The target was an LSM domain-containing protein from Agaricineae fungi, possibly represented here by a single domain.

Target sequence: MPQQTDSAARTRLCRITKDLKGQKVRVAGRVLTYDVATGLIILIDEEHALLVDVSLALDSQSREWVPERLSTIMVIGDLERTDDPLTAPPMPTRSPALKMDRRHVLRAILVVPSPDLDLSLWNAVLKEDEEEKEV

The starting design was a 75-residue minibinder with two helices.

Starting sequence: RRRRRRRRRRLRRIIRRKGRAKLKPLRKALKELENELASGRYSKREVRKLKRQIKRIERRIDSVRDEYEDLLESV

Folding the sequences together gives this model.
């Protein structure tokens, strides 16, 4: 199990582009909303958002294991780009302005509650790592 | 590049500091639960509940340690 997810590239939400289509990624963010009917989460980090399909990852768990609003989670999954924009879960009325491409969905393999993860530190480390690899 | 090396050293220092800060209260809570289990007189049901709480904190400690070690390896 852990070895299958070890190959997923740690990826900041702001770096999710169509060029990552089909790749396995590891992302982190806060849960803005979760729509039980569709199995979609809006995951946010700073001003960026990503649709995350958790329906398969939570099949072996009860609905009680669904991440709570504003909790921090880490998600490992396969990025998919759809032909048509997906219908996003309803946004809370106090939602910040977010950049979200509704054609990107992360099909979650594993959802890990990460209440102790410091997102600003996560982003800083990944930014440093990205600069090294962009040779 | 010297600026990049300094940024990485600063990040590693921050990662270690924040990791220790996250682990300290968890380790304190674990010790308190272990003392409760060892010194208290509890029913079998209450002992099972305490053991379950200890395992949850132990898993959380492991998770924090692993996350911060992964961050250190990236820098």
């Amino acid at each position: 199990m852990p070895q299958q997810t070890d190959s997923a590239a740690r990826t900041r939400l702001c770096r999710i582009t169509k060029d990552l289509k089909g790749q396995k990624v590891r992302v982190a963010g806060r849960v803005l909303t979760y729509d039980v009917a569709t199995g979609l989460i809006i995951l946010i980090d700073e001003e960026h958002a990503l649709l995350v399909d958790v329906s398969l990852a939570l099949d072996s768990q009860s609905r009680e294991w669904v991440p709570e609003r504003l909790s921090t989670i880490m998600v490992i999954g396969d990025l998919e780009r759809t032909d048509d924009p997906l219908t996003a879960p309803p946004m809370p009325t106090r939602s910040p302005a977010l950049k979200m491409d509704r054609r990107h969905v992360l099909r979650a393999i594993l959802v890990v509650p990460s209440p102790d993860l410091d997102l600003s530190l996560w982003n800083a480390v990944l930014k440093e790592d990205e600069e090294e690899k962009e040779v | 590049r010297r600026r990049r090396r300094r940024r990485r050293r600063r990040l590693r220092r921050i990662i270690r500091r924040k990791g220790r800060a996250k682990l300290k209260p968890l380790r304190k809570a674990l010790k308190e639960l272990e003392n409760e289990l060892a010194s208290g007189r509890y029913s079998k049901r209450e002992v099972r509940k305490l053991k379950r709480q200890i395992k949850r904190i132990e898993r959380r400690i492991d998770s924090v340690r692993d996350e911060y070690e992964d961050l250190l390896e990236s820098v």

The site lay near the target's C-terminus, where an acidic loop (Asp116, Asp118) led into a helix bearing hydrophobic residues (Leu121, Trp122, Val125) and then glutamates (Glu128, Glu131, Glu132). The binder met the acids with arginines and lysines, and the hydrophobic face with residues such as Ile15 and Leu71. All structures and effects on binding were estimates from a predictive model, not measurements. Each variant was made from, and compared with, the best design so far, termed the reference.

## Variant 1: Arg59→Phe

With Arg59→Phe in the binder's second helix, engagement with the target was predicted to be preserved. Neither side chain made a steady contact, so the interface appeared indifferent to charge or aromaticity here. The starting design remained the reference.

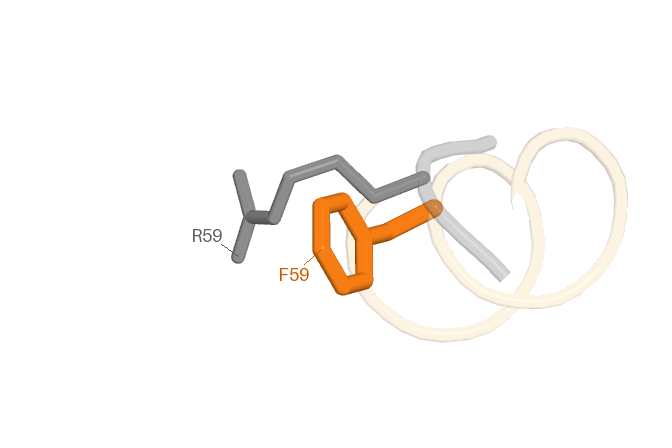
Arg59→Phe, with the old side chain in gray and the new in orange; target residues, blue elsewhere, are too distant to be drawn. These views use one predicted model apiece and draw its polar contacts as dashes; the text goes by what most predictions agree on, which may be fewer bonds.

## Variant 2: Ser74→Leu

Predicted binding after Ser74→Leu was stronger. Near the end of the second helix, serine had hydrogen-bonded to target Arg10. Leucine instead packed against target Val125, while binder Asp70 came to rest against that arginine. Extending the hydrophobic contact was presumably worth more than the hydrogen bond, and this variant became the reference.

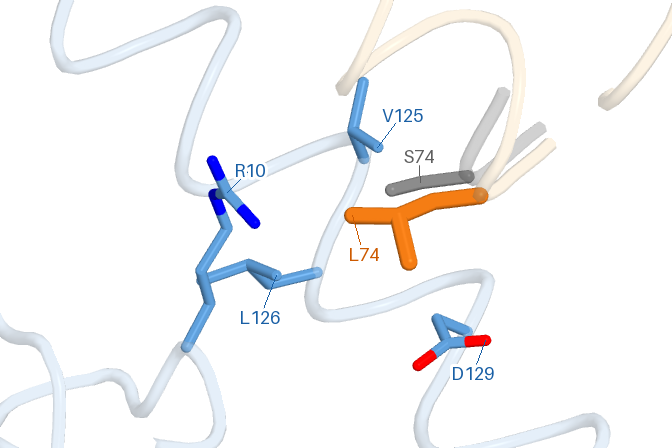
Ser74→Leu with target Arg10, Val125, Leu126 and Asp129.

## Variant 3: Tyr68→Phe/Val75→Leu

For modelled binding, Tyr68→Phe/Val75→Leu was neutral. Tyrosine had only grazed target Asp116, Asp118 and Leu121, and phenylalanine grazed just the last. At the binder's C-terminus, leucine kept valine's contact with target Val125 and also reached Glu128. These modest changes were not carried forward.

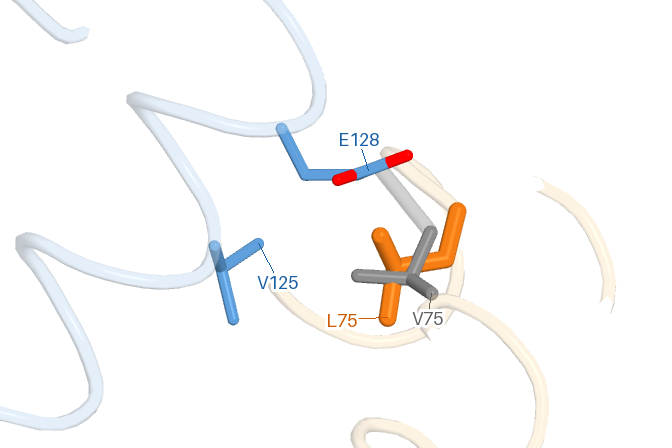
Val75→Leu with target Val125 and Glu128.

## Variant 4: Arg7→Gln/Arg60→Ser

Introducing Arg7→Gln/Arg60→Ser greatly decreased predicted affinity. Arg7, in the first helix, had formed salt bridges with target Glu128 and Glu131, whereas glutamine merely brushed Glu128. Arg60, in the second, had packed and paired with target Asp116, which serine did not. Losing charge pairs at both ends of the acidic site probably explained the decline, though their shares could not be separated.

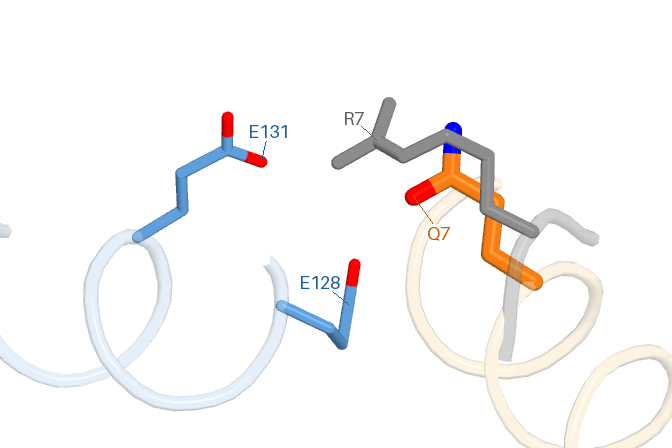
Arg7→Gln with target Glu128 and Glu131.

## Variant 5: Tyr68→Asn/Leu74→Glu

The change Tyr68→Asn/Leu74→Glu made the binder's computed hold far looser. The variant could not be placed reliably on the target, so its contacts were unknown. It lacked both an aromatic ring near target Leu121 and the leucine against Val125, and a new negative charge near target Asp129 may have added repulsion.

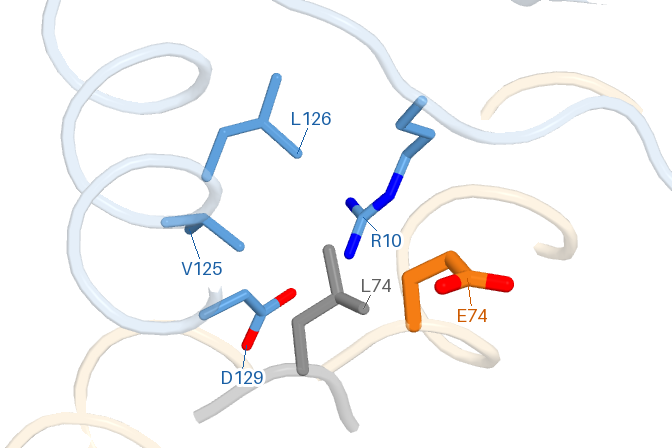
Leu74→Glu with target Arg10, Val125, Leu126 and Asp129.

## Variant 6: Ser63→Asn/Val64→Ser

After Ser63→Asn/Val64→Ser, the complex was expected to form more readily. Asparagine lightly touched target Val112, where serine had made no steady contact, and Ser64 lay against target Asp116 as valine had. Elsewhere, binder Ile14, Lys18 and Arg60 gained packing against target Leu121, Asp118 and Pro115, respectively. The binder may therefore have seated more closely overall. Both substitutions entered the reference.

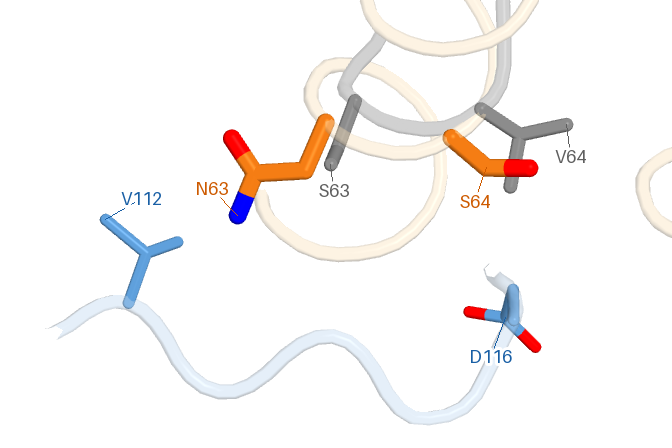
Ser63→Asn/Val64→Ser with target Val112 and Asp116.

## Variant 7: Arg56→Trp/Val75→Leu

With Arg56→Trp/Val75→Leu, engagement was predicted to be enhanced. Arg56 had lacked a steady partner, but tryptophan lay against target Pro113 and Pro115, whose rings suit aromatic packing. Leu75 retained valine's contacts with target Val125 and Glu128. Binder Glu67 also engaged target Arg10 and Trp122, although Arg60 and Leu71 lost some packing. Tryptophan seemed the likelier contributor, but was not tested alone. This became the reference.

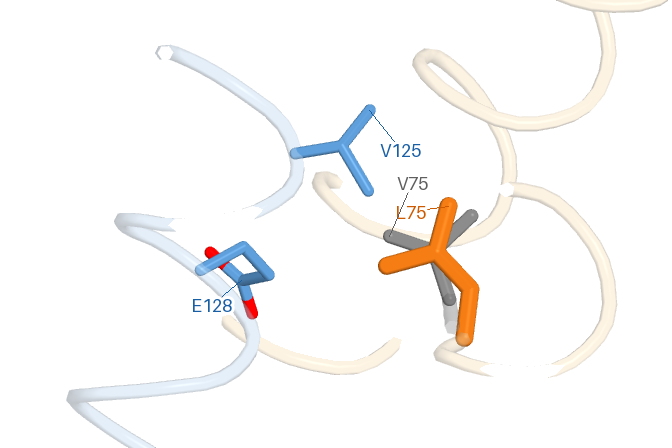
Val75→Leu with target Val125 and Glu128.

## Variant 8: Arg4→His/Arg60→Asn

Modelled binding after Arg4→His/Arg60→Asn was much weaker. Near the binder's N-terminus, histidine exchanged a salt bridge with target Glu132 for a hydrogen bond to Glu128 and packing against Glu131. Asn60 lost arginine's contacts with target Pro115 and Asp116. Binder Lys22 now paired with that aspartate, but apparently could not compensate, and other contacts fell away, including that of binder Trp56 with target Pro113.

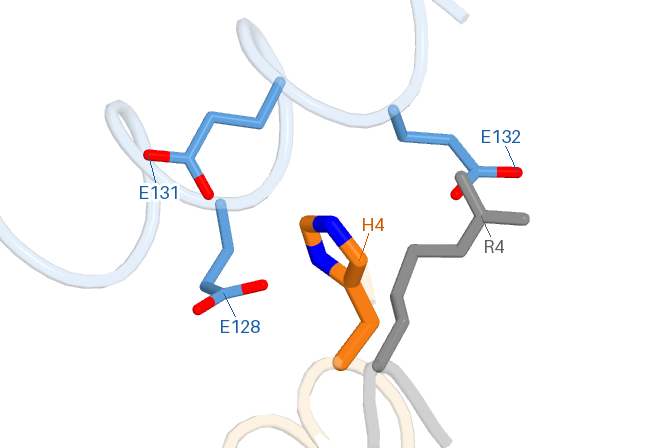
Arg4→His with target Glu128, Glu131 and Glu132.

## Variant 9: Leu74→Lys/Leu75→Val

For predicted binding, Leu74→Lys/Leu75→Val was detrimental. Lysine kept leucine's contacts with target Val125 and Asp129 and added Arg10 and Leu126, while the shorter Val75 only skimmed target Val125 and Glu128. Wider contact did not help, perhaps because it brought a positive charge beside the target's arginine and hydrophobic residues.

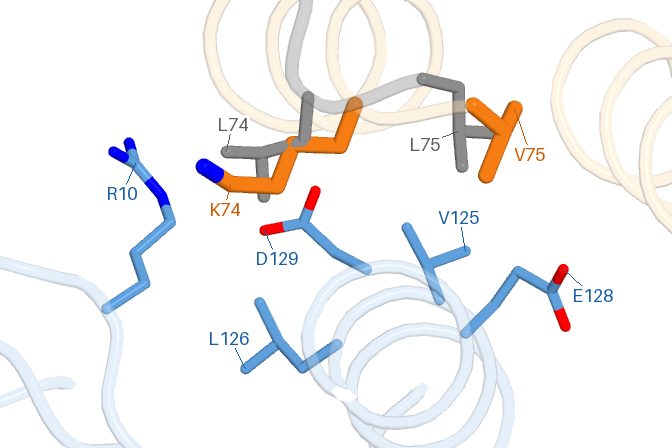
Leu74→Lys/Leu75→Val with target Arg10, Val125, Leu126, Glu128 and Asp129.

## Variant 10: Ile14→Phe/Asp70→Pro

Introducing Ile14→Phe/Asp70→Pro sharply decreased computed affinity. Phenylalanine packed against target Leu121 as isoleucine had. Proline still touched target Arg10 but lost aspartate's salt bridge. Lacking a backbone amide hydrogen, it may also have distorted the second helix, consistent with binder Trp56 and Arg60 losing contact with target Pro113 and Pro115, respectively.

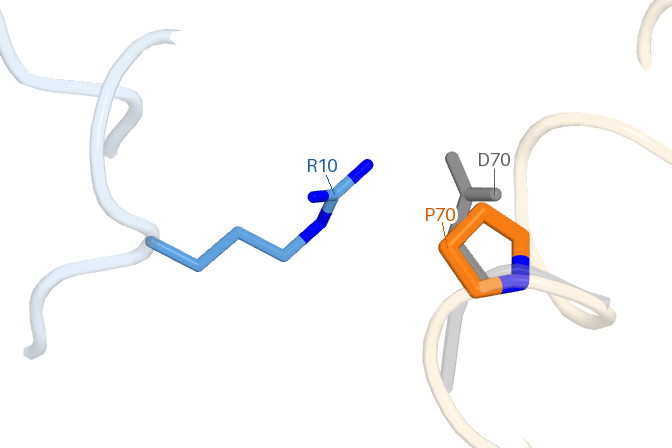
Asp70→Pro with target Arg10.

## Variant 11: Arg52→Lys/Tyr68→Trp

The change Arg52→Lys/Tyr68→Trp loosened the predicted hold. Position 52 made no steady contact with either side chain. Tyr68 had by now been hydrogen-bonding to the backbone of target Asp116 and Asp118, and tryptophan traded these bonds for packing against Leu121. Its bulk may have displaced the first helix, where Ile15 and Lys18 lost packing against the target.

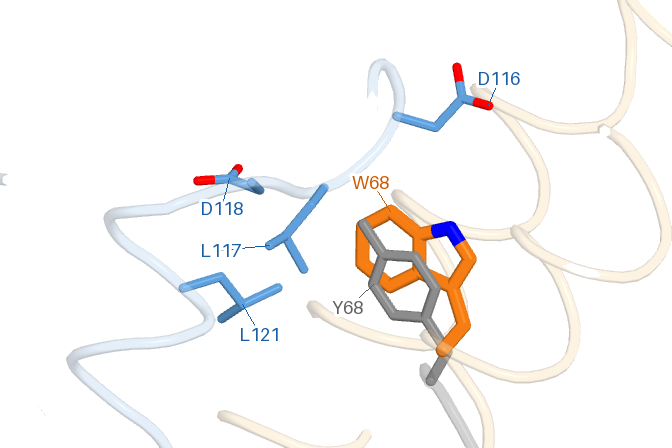
Tyr68→Trp with target Asp116, Leu117, Asp118 and Leu121.

## Variant 12: Arg4→Trp/Glu67→Lys

After Arg4→Trp/Glu67→Lys, the complex was expected to form far less readily. Trp4 touched target Val135 but gave up the salt bridge to Glu132. Glu67 had paired with target Arg10 and Arg26, packed against Met74 and Trp122, and hydrogen-bonded to the latter. Lysine kept only the methionine contact, adding target Ser114 and Leu117. Both the lost pairing at position 4 and a positive charge near the target's arginines were plausible causes.

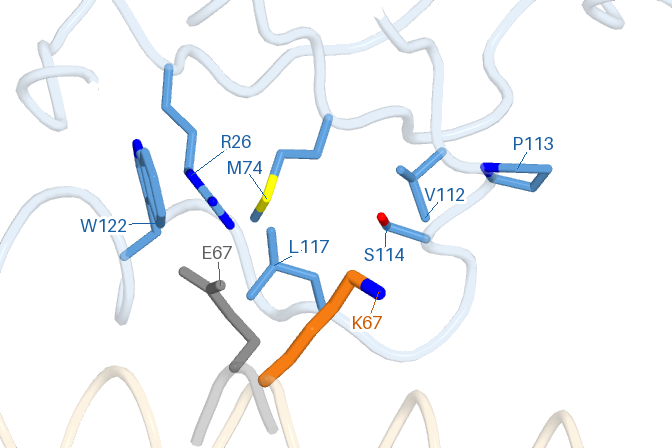
Glu67→Lys with target Arg26, Met74, Ser114, Leu117 and Trp122 among the residues drawn.

## Variant 13: Trp56→Tyr/Ser64→Val

With Trp56→Tyr/Ser64→Val, engagement was predicted to be preserved. Tyrosine only brushed target Pro115, where tryptophan had covered both prolines, while valine packed against target Asp116 more fully than serine. The two effects may have offset one another, or both been small. The reference was unchanged.

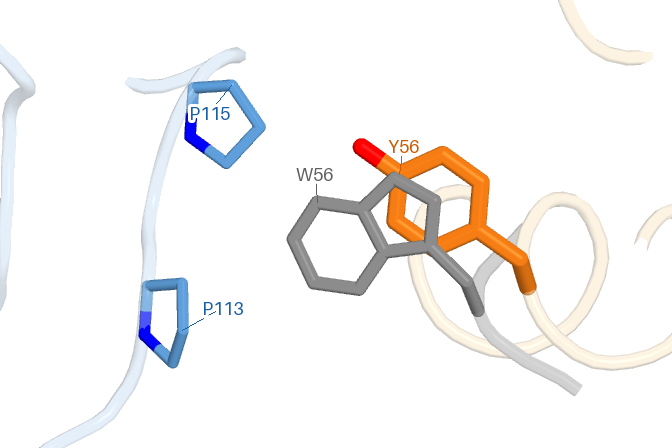
Trp56→Tyr with target Pro113 and Pro115.

## Variant 14: Glu67→Phe

Computed binding after Glu67→Phe was about the same. Phenylalanine gave up glutamate's salt bridges and hydrogen bond but packed against target Met74, Leu117 and Trp122, while binder Tyr68 and Leu71 gained contact with target Leu121. Hydrophobic packing seemingly replaced the polar network at little cost, showing that an acid was dispensable here. The substitution was not adopted.

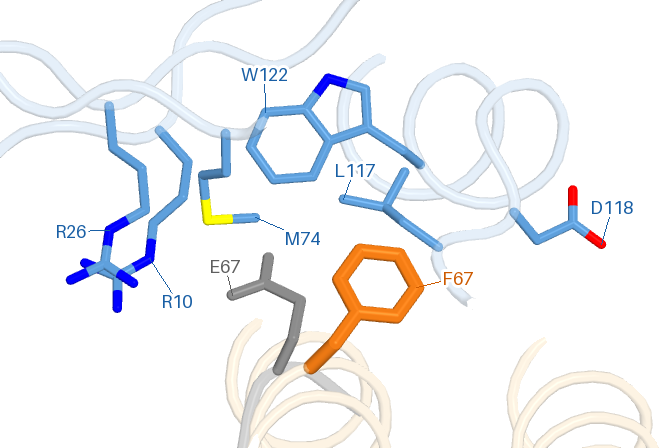
Glu67→Phe with target Arg10, Arg26, Met74, Leu117, Asp118 and Trp122.

## Variant 15: Arg8→Gln/Arg60→Phe

For modelled binding, Arg8→Gln/Arg60→Phe was severely detrimental. No reliable arrangement of the complex emerged. Arg8 had lain against target Glu128, and Arg60 had packed against target Pro115 and paired with Asp116. Neither replacement could form a salt bridge, so reduced charge complementarity was a reasonable explanation.

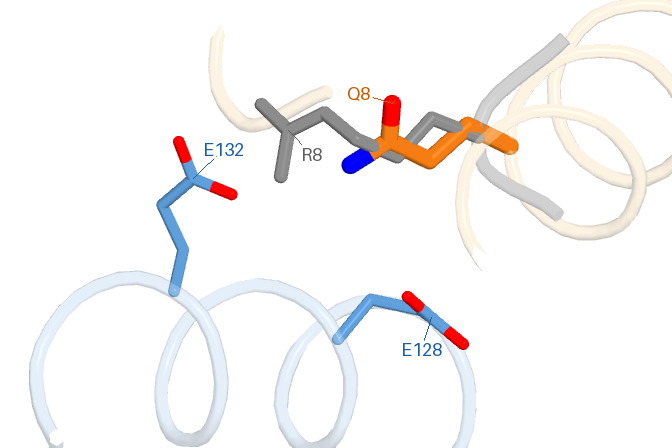
Arg8→Gln with target Glu128 and Glu132.

## Variant 16: Arg59→Phe/Glu67→Phe

Introducing Arg59→Phe/Glu67→Phe increased predicted affinity. Arg59 had scarcely touched target Glu64, whereas phenylalanine packed against target Val112 and Pro113. Phe67 replaced glutamate's polar contacts with packing against target Leu117 and Trp122, and binder Asn63 gained a hydrogen bond to target Ser114. Each substitution had been neutral alone, although Arg59→Phe had been tested only in the starting design. The intervening changes, or Phe67 itself, may have brought position 59 within reach. Both were carried forward.

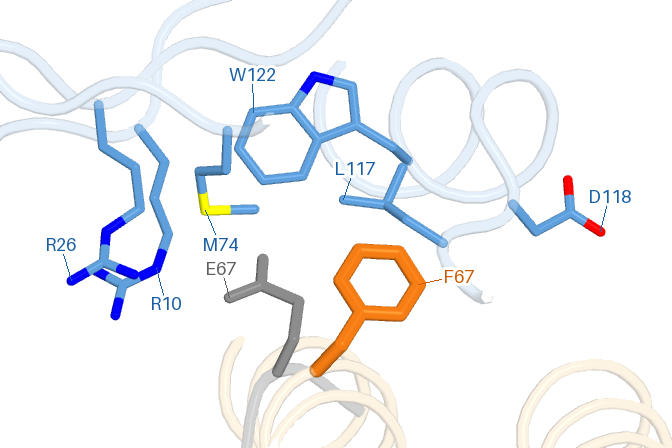
Glu67→Phe with target Arg10, Arg26, Met74, Leu117, Asp118 and Trp122.

## Variant 17: Lys22→Asn/Asp70→Gln

The change Lys22→Asn/Asp70→Gln left the expected hold neither tighter nor looser. Asn22 rested against target Asp116 as lysine had, and Gln70 replaced the salt bridge to target Arg10 with a hydrogen bond. Neutral polar residues apparently sufficed, suggesting that the lost charge alone had not explained the result with Pro70. The reference stood.

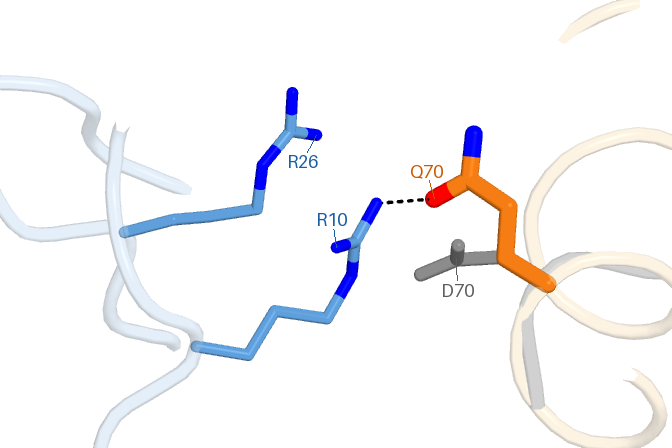
Asp70→Gln with target Arg10 and Arg26.

## Variant 18: Leu11→His/Leu75→Val

After Leu11→His/Leu75→Val, the complex was predicted to form much less readily. His11 packed against target Glu128 as leucine had, while Val75 kept target Val125 but lost Glu128, as did binder Arg8. These changes did not fully explain so large a decline. Since valine had served in earlier references, a polar ring beside the target's hydrophobic face was the more likely cause.

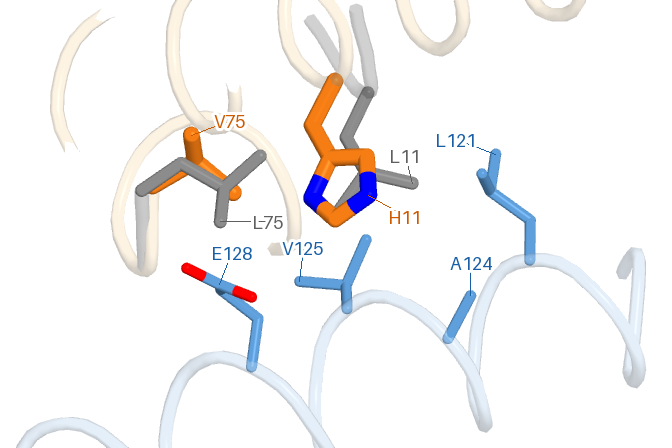
Leu11→His/Leu75→Val with target Leu121, Ala124, Val125 and Glu128.

## Variant 19: Phe59→Leu/Arg60→Lys

With Phe59→Leu/Arg60→Lys, engagement was predicted to be greatly impaired. Leucine lost the ring's contacts with target Val112 and Pro113, and lysine lost arginine's with Pro115 and Asp116. Binder Trp56 and Asn63 also lost their partners, although Lys22 paired with target Asp116. Preserving hydrophobicity and charge was insufficient, perhaps because this surface needed the flat aromatic and guanidinium groups.

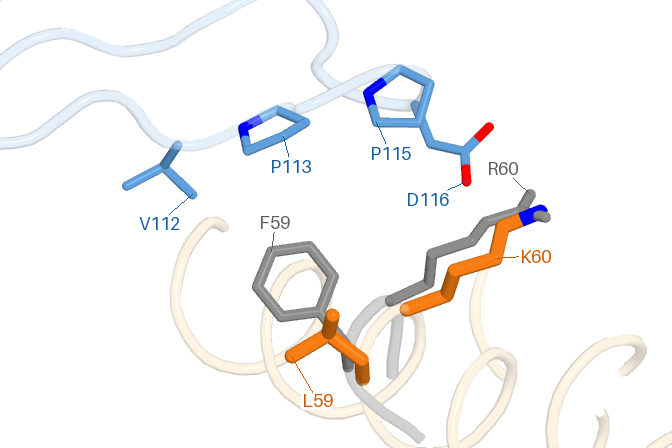
Phe59→Leu/Arg60→Lys with target Val112, Pro113, Pro115 and Asp116.

## Requirements of the site

The best design was variant 16, carrying Arg56→Trp/Arg59→Phe/Ser63→Asn/Val64→Ser/Glu67→Phe/Ser74→Leu/Val75→Leu. It was predicted to bind far better than the starting design, with a confidently modelled interface.

Final sequence: RRRRRRRRRRLRRIIRRKGRAKLKPLRKALKELENELASGRYSKREVRKLKRQIKWIEFRIDNSRDFYEDLLELL

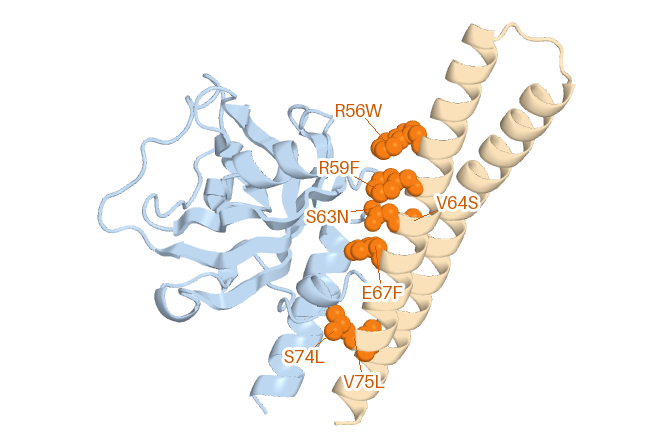
The final complex, with the target in pale blue, the binder in pale orange and side chains differing from the start as orange spheres.

The predictions favored a hydrophobic center flanked by positive charge. Binder Ile14, Ile15, Phe67, Tyr68, Leu71, Leu74 and Leu75 covered target Leu117, Leu121, Trp122 and Val125, with Leu74 the one gain isolated by a single substitution. At one end, binder Arg4, Arg7, Arg8 and Leu11 met the target's glutamates. At the other, binder Lys18 and Arg60 paired with target Asp118 and Asp116, while aromatic residues at binder positions 56 and 59 and a hydrogen-bonding Asn63 engaged the stretch from target Val112 to Pro115. Binder positions 22 and 70 accepted neutral polar side chains, and position 64 either serine or valine.

Every variant lacking Arg60 fared far worse, even with lysine in its place, although each carried a second substitution. With the same caveat, the predictions argued against removing the first helix's arginines and against histidine at binder position 11, lysine at 67, asparagine or tryptophan at 68, proline at 70 and a charged side chain at 74.